The target is a thioesterase from Alistipes, possibly a single domain of it.

Target sequence: MARTLTTSIQKRFSDIDPFQHVNNVSQQMYFDVGKMEYYEKILGADALLGDLRIVTVSTSTSYLGQVRMTDPVRITTTCERIGTKSLTLFQQMLVGEEVRSESRSVMVVFDFPNQCSRPVPDEWRRRLLAE

Starting nanobody, numbered sequentially along the chain: QVQLVESGGGLVQAGGSLRLSCGASGTTFIIFAMGWYRQASGKQRELVASILRFGTIKYADSVKGRFTISRDNAKNTVYLQMNSLKPEDTAVYYCKAEVSTGYGTLDYWGQGTQVTVSS

In silico complex, binder last:
């Protein structure tokens, strides 16, 4: 099955609305932090330093409960689908054991020098599915 | 704008040590992948070491075991500790900061600091 990574989030005052809840824009930024750590830890340095990058095509997020400034936030990230040139990441924002938001993102492997999409490298596919 | 300033280069005898520092001006240092590159006279610039946003480190094979990269996000500084220096380590050493955006990659380079290792 696909590997899951848990990412701890450090919050800032600008993340909250006047009622001391984390707004939806900041929650999207937390999901992005989870994606970046997932790529770094699961795919490794070559995936981040090389010519192929993973870019977001679409994201769908459900906000299921409030997140307060004092809540310790963790993001879980897993790859739930790998296509030829794409992958779908599923993420949950957790406070304790409670899911407060969840998100699905479709990502594409992009060759920045040549400005085109590319197939998911076999090594990345192995790492996403291994262990 | 992000500006990178290297320091700590100089002349050292083979077997010696140097510590390079790269200070970054800017408020978003922690989101950058940081790296050290070097360019010897007449050669292409090559990666020496990198430390990514979440701490993943990569070294060139030629320096593994001798060089150590680290970052201090509170001081907006990345370091390269160079031990057991060899004449072939002689080069200009450049600091690089990189971050991916939705429209590409933003790269910033320092001006470089000379390291000369005499035999």
């Amino acid at each position: 099955m696909a590997r899951t990574l848990t990412t701890s989030i450090q919050k800032r005052f600008s993340d909250i609305d006047p009622f001391q809840h984390v707004n939806n824009v900041s929650q999207q930024m937390y999901f992005d932090v989870g994606k970046m750590e997932y790529y770094e830890k699961i795919l490794g340095a070559d995936a981040l330093l090389g010519d192929l990058r993973i870019v977001t095509v679409s994201t769908s997020t459900s906000y299921l409960g409030q997140v307060r400034m004092t809540d310790p936030v963790r993001i879980t990230t897993t790859c739930e689908r790998i296509g030829t040139k794409s992958l779908t990441l599923f993420q949950q924002m957790l406070v304790g054991e409670e899911v407060r938001s969840e998100s699905r993102s479709v990502m594409v492997v992009f060759d920045f020098p040549n400005q085109c999409s590319r197939p998911v490298p076999d090594e990345w596919r192995r790492r996403l599915l291994a262990e | 704008q992000v500006q990178l300033v290297e320091s700590g280069g100089g002349l050292v005898q083979a077997g010696g040590s140097l510590r390079l520092s790269c200070g970054a001006s800017g408020t978003t240092f922690i989101i950058f992948a940081m790296g050290w590159y070097r360019q010897a006279s007449g050669k292409q610039r090559e990666l020496v070491a990198s430390i990514l946003r979440f701490g993943t480190i990569k070294y060139a094979d030629s320096v593994k075991g001798r060089f150590t990269i680290s970052r201090d996000n509170a001081k907006n500084t990345v370091y390269l500790q160079m031990n057991s220096l060899k004449p072939e380590d002689t080069a200009v050493y450049y600091c690089k900061a990189e971050v991916s955006t939705g429209y590409g990659t933003l790269d910033y380079w320092g001006q470089g600091t000379q390291v000369t290792v005499s035999s």

All structures and effects on binding described here are computed predictions, not measurements.

## Trial 1

Q: The binder's CDR3 residue S100 only grazes target R53. What does S100K do?

A: It is predicted to destabilize the complex severely, leaving no reliable pose. Repulsion between the lysine and the target's arginine may be responsible.

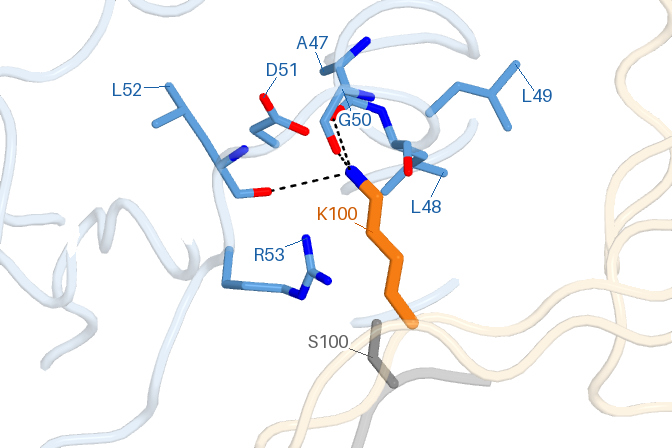
S100K near target L49, D51 and R53, with the old side chain gray, the new one orange and target residues blue. Only one of the repeated predictions is pictured each time, with dashes for its possible hydrogen bonds; the text counts only contacts that most of the models share.

## Trial 2

Q: K58, in the binder's CDR2, packs against target A45 and forms a salt bridge with target D46. How does K58I fare?

A: A large gain in stability is predicted, making this the current lead. I58 keeps the A45 contact without the salt bridge, so nonpolar packing may matter more here than charge. Elsewhere, binder I30 meets target M29, and binder Y103 gains a backbone hydrogen bond with target T56.

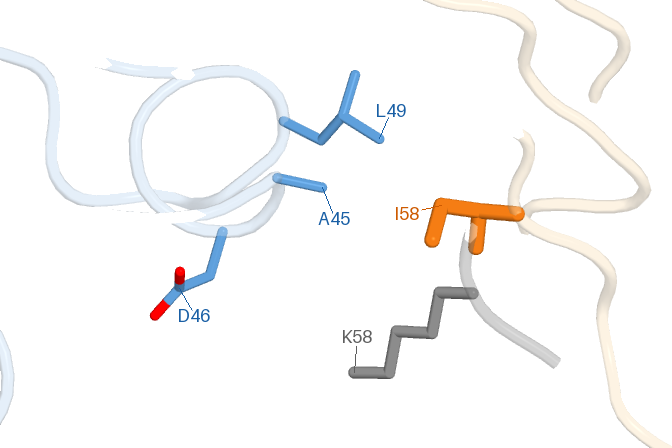
K58I with target A45, D46 and L49.

## Trial 3

Q: Binder T56, in CDR2, packs against target E40 and hydrogen-bonds to it through both backbone and side chain. What follows from T56H?

A: The replacement is predicted to be very harmful, and no dependable pose emerges. A bulky ring probably cannot reproduce the small hydroxyl's fit against the carboxylate.

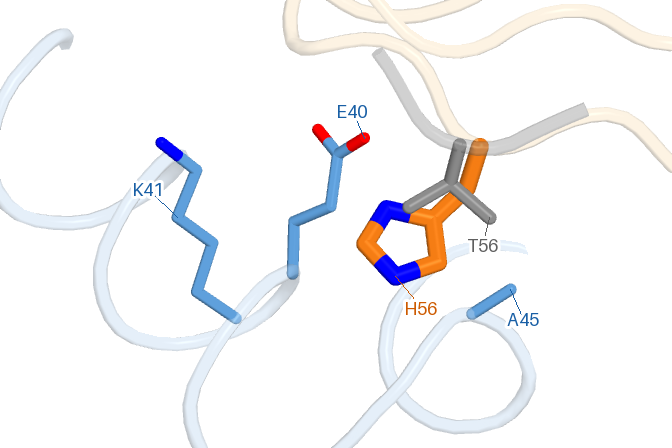
T56H with target E40, K41 and A45.

## Trial 4

Q: Binder F54, in CDR2, lies on target helix residues V33, M36, E37 and E40, while binder T56 bonds to E40. What about F54H with T56R?

A: The pair is predicted to destabilize the complex greatly, and placement becomes uncertain. Reduced nonpolar packing or loss of the threonine hydroxyl could each explain it.

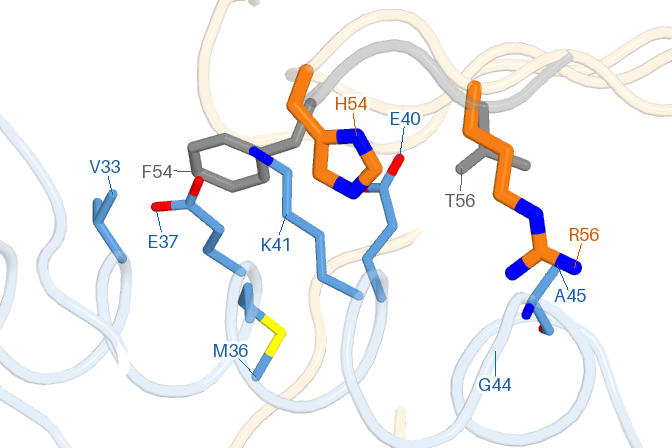
F54H and T56R overlaid on the earlier pose, with target V33, M36, E37 and E40.

## Trial 5

Q: Binder T101, in CDR3, brushes target D32. What is the effect of T101Y?

A: It is predicted to be harmful. The tyrosine finds no lasting contact, and hydrogen bonds from binder S100 to target D32 and binder T105 to target R53 disappear. The ring may unsettle the loop.

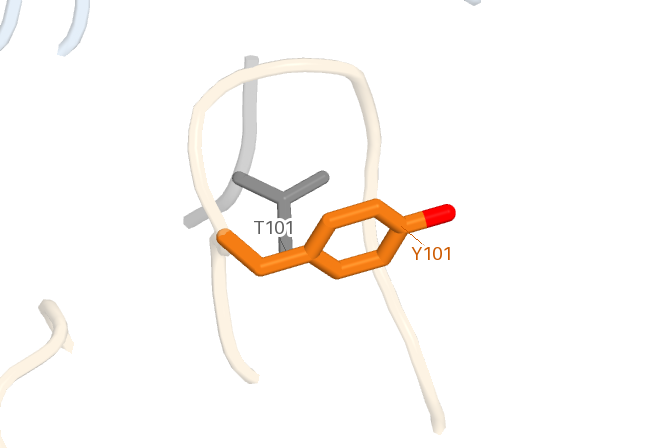
T101Y, with no target residue close enough to draw.

## Trial 6

Q: Binder F54 covers the target helix, binder I58 touches target A45, and binder Y103 packs on target V55 and pairs with the backbone of target T56. How do F54Y, I58M and Y103R fare together?

A: The prediction is strong destabilization, with no trustworthy pose. The replacements span separate contact patches, so none can be blamed individually.

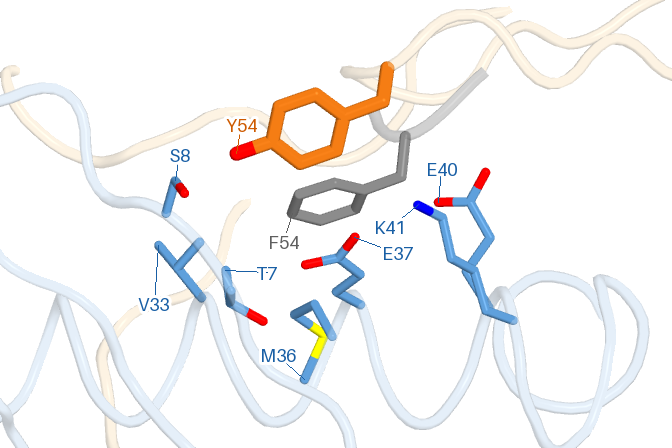
F54Y overlaid on the earlier pose, with target V33, M36, E37 and E40.

## Trial 7

Q: Binder F29, in CDR1, skims target R12, and binder F54 rests on the helix. What happens with F29L and F54Y?

A: This combination is predicted to be very harmful, again without a settled pose. F54Y recurs, suggesting that its hydroxyl is poorly accommodated, though it is never tested alone.

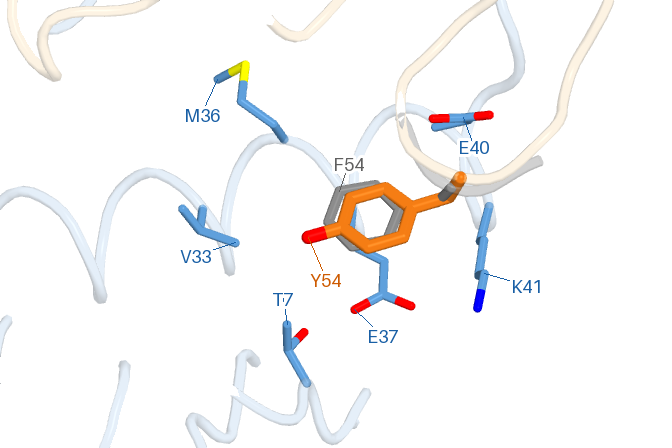
F54Y with target V33, M36, E37 and E40.

## Trial 8

Q: Binder F32 packs against target M36, binder S50 grazes target L49, and binder K96 sits near the like-charged target R53. What do F32L, S50G and K96R do?

A: They are predicted to be harmless but no real help, so the current lead stays. L32 touches target V33 and M36, while R96 keeps the charge mismatch. New CDR1 contacts with target M29 and R12 may offset lost CDR3 hydrogen bonds to target T56 and R53.

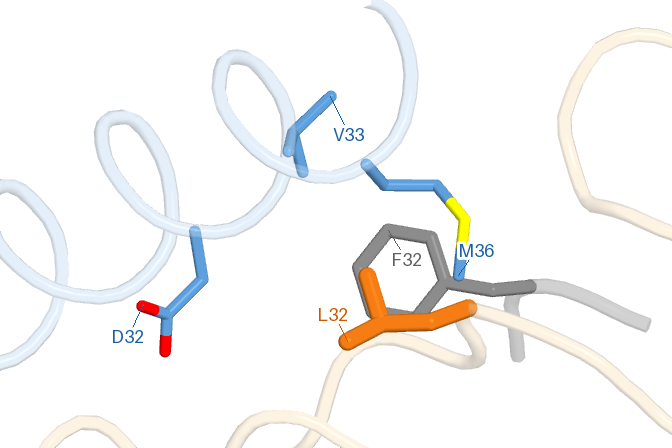
F32L with target D32, V33 and M36.

## Trial 9

Q: Binder F54 sits on the target helix, whereas binder G104 has no steady contact. What comes of F54M with G104R?

A: Much weaker binding is predicted, and the pose is unresolved. Losing the flat aromatic surface or adding charge to CDR3 could be the cause.

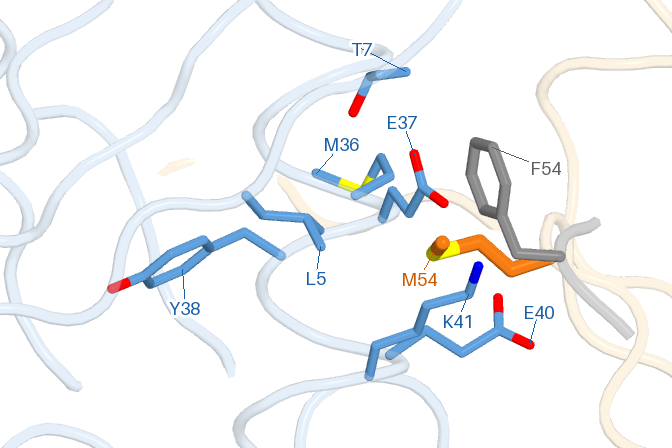
F54M overlaid on the earlier pose, with target M36, E37, E40 and K41.

## Trial 10

Q: Binder F32 touches target M36, binder L52 packs on target E40, A45, L48 and L49, and binder F54 lies alongside. How do F32W, L52N and F54L fare?

A: The set is predicted to destabilize the complex sharply, yielding no credible pose. Asparagine seems ill suited to a largely nonpolar patch, but its effect is not isolated.

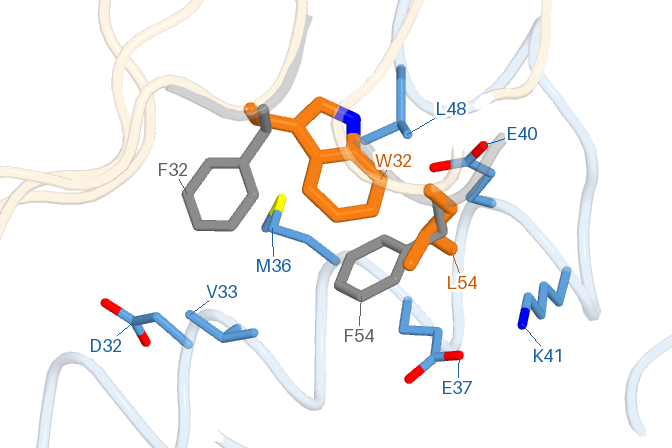
F54L and F32W overlaid on the earlier pose, with target V33, M36, E40 and L48.

## Trial 11

Q: Binder A33 lightly touches target L49, and the backbone of binder G102 hydrogen-bonds to target T56. What about A33W with G102L?

A: Together they are predicted to be harmful. W33 packs on target L49 and L102 on target V25, but binder Y103 and T105 lose their hydrogen bonds to target T56 and R53. The added bulk may pull CDR3 away from the strand.

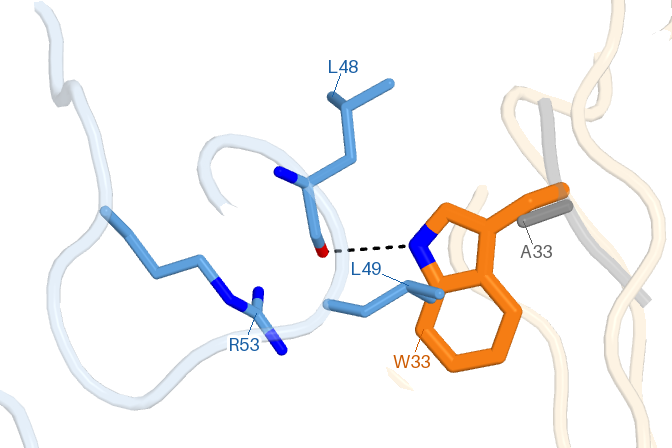
A33W with target L48, L49 and R53.

## Trial 12

Q: Binder L52 packs on target E40, A45, L48 and L49, and binder F54 on target V33, M36, E37 and E40. What do L52F and F54W bring?

A: They are predicted to stabilize the complex, and this becomes the current lead. W54 keeps the old contacts and reaches target K41, while F52 gives up L48. Binder I30 and F32 gain packing on target M36 and E40 respectively. Larger rings plausibly cover the helical surface better, though the credit is shared.

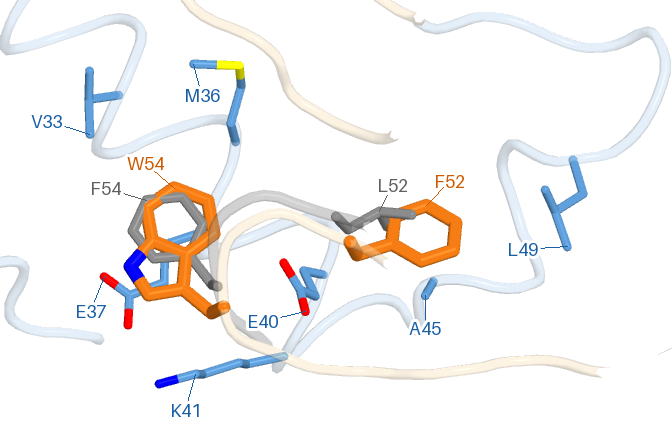
F54W and L52F with target M36, E40, K41, A45 and L49.

## Trial 13

Q: Binder I58 now packs on target A45, D46 and L49, while binder T101 and G104 graze target D32 and I54 respectively. What follows from I58L, T101R and G104L?

A: A large loss of stability is predicted. The binder shifts, leaving L58 just brushing target M69, and neither R101 nor L104 finds a steady partner. The contacts do not reveal which replacement drives the move.

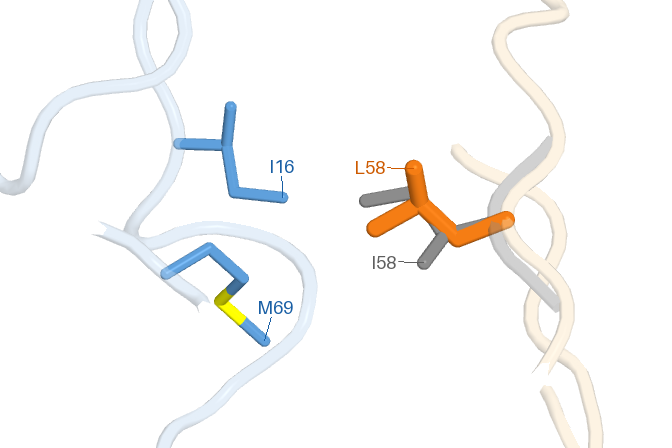
I58L with target I16 and M69, the old binder overlaid on the new pose.

## Trial 14

Q: Binder S50 skims target L49, binder G55 makes a backbone hydrogen bond to target E40, and binder D107 forms a salt bridge with target R53. How do S50Y, G55R and D107H fare?

A: The prediction is that they are very harmful. Y50 packs on L49, but R55 hardly reaches E40, and H107 trades the salt bridge for a hydrogen bond and packing. Those polar anchors probably outweigh the added contact.

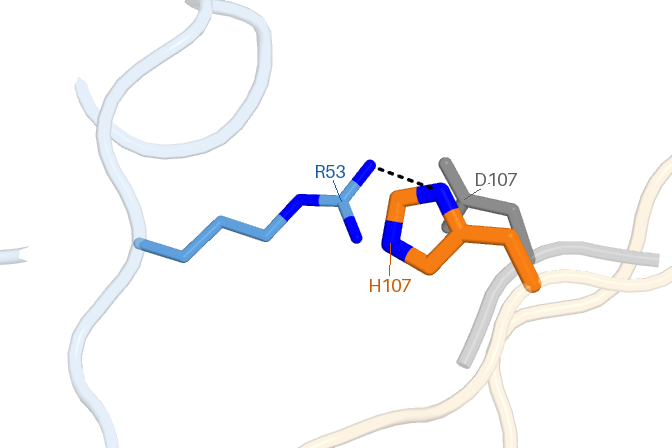
D107H with target R53.

## Trial 15

Q: Binder T28 lightly contacts target R12, and binder G102 lightly contacts target D32 and T56. What do T28D and G102Y do?

A: Severe destabilization is predicted, with no convincing pose. As with G102L, the loop may need glycine's small size, though neither replacement is tested alone.

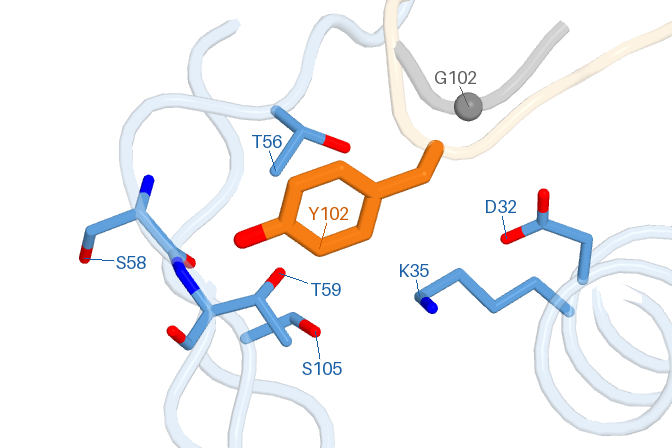
G102Y overlaid on the earlier pose, with target D32, K35 and T56.

## Trial 16

Q: Binder Y103 pairs backbone to backbone with target T56. What is the effect of Y103K?

A: It is predicted to be very harmful, and the binder has no well-defined position. Lysine has the same backbone groups, so the earlier contact alone does not explain this.

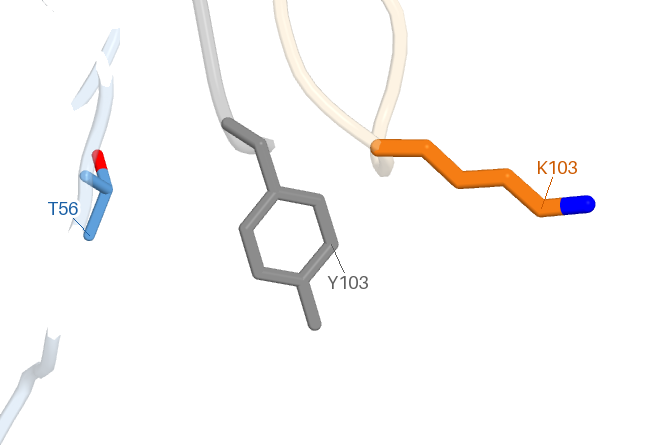
Y103K overlaid on the earlier pose, with target T56.

## Trial 17

Q: Binder Y103 bonds to the backbone of target T56, binder G104 grazes target I54, and binder L106 has no lasting contact. What about Y103R, G104Y and L106I?

A: The trio is predicted to be helpful and becomes the current lead. R103 keeps the backbone pairing and adds hydrogen bonding to target T56, Y104 packs on target V55 and F112, and I106 remains out of contact. Binder T105 hydrogen-bonds to target R53 again. Arginine and tyrosine may together secure CDR3 along the strand, but no replacement is isolated.

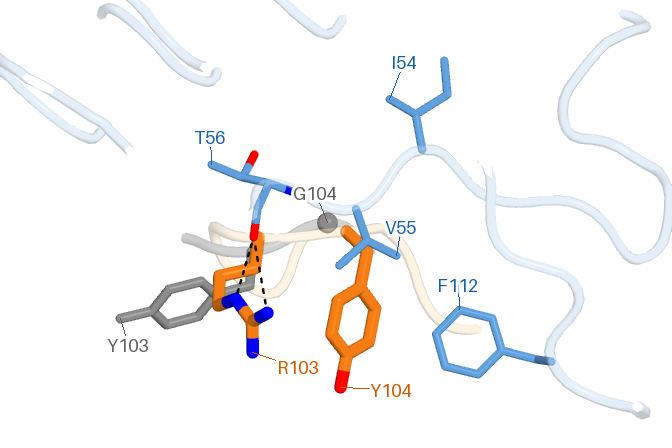
Y103R and G104Y with target I54, V55, T56 and F112.

## The resulting design

The best design overall carries L52F, F54W, K58I, Y103R, G104Y and L106I. It has a confidently modelled interface and is predicted to form a far more stable complex than the start.

Final sequence: QVQLVESGGGLVQAGGSLRLSCGASGTTFIIFAMGWYRQASGKQRELVASIFRWGTIIYADSVKGRFTISRDNAKNTVYLQMNSLKPEDTAVYYCKAEVSTGRYTIDYWGQGTQVTVSS

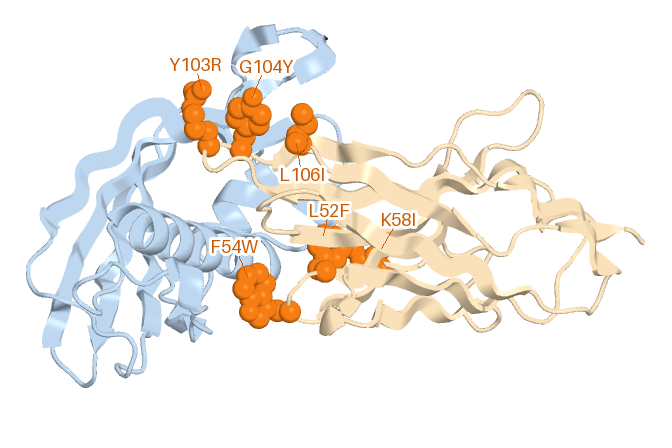
The final complex, with the target pale blue, the binder pale orange and side chains that differ from the start as orange spheres.

## What the target wants

On the target's helical face, the predictions favor large aromatics: binder W54 over target V33, M36, E37, E40 and K41, and binder F52 against target A45 and L49. Isoleucine is preferred to lysine at binder position 58. Target E40 is the polar anchor, held by the backbone of binder residues 53 to 56 and the hydroxyl of binder T56.

Along the target's strand, the predictions favor acidic binder E98 and D107 beside target R53, backbone pairing between binder R103 and target T56, and aromatic binder Y104 over target V55 and F112.

They disfavor lysine at binder positions 100 and 103, histidine at 56 and tyrosine at 101. On evidence from combined replacements only, they also argue against enlarging binder G55 or G102, or putting histidine, tyrosine, methionine or leucine at binder position 54.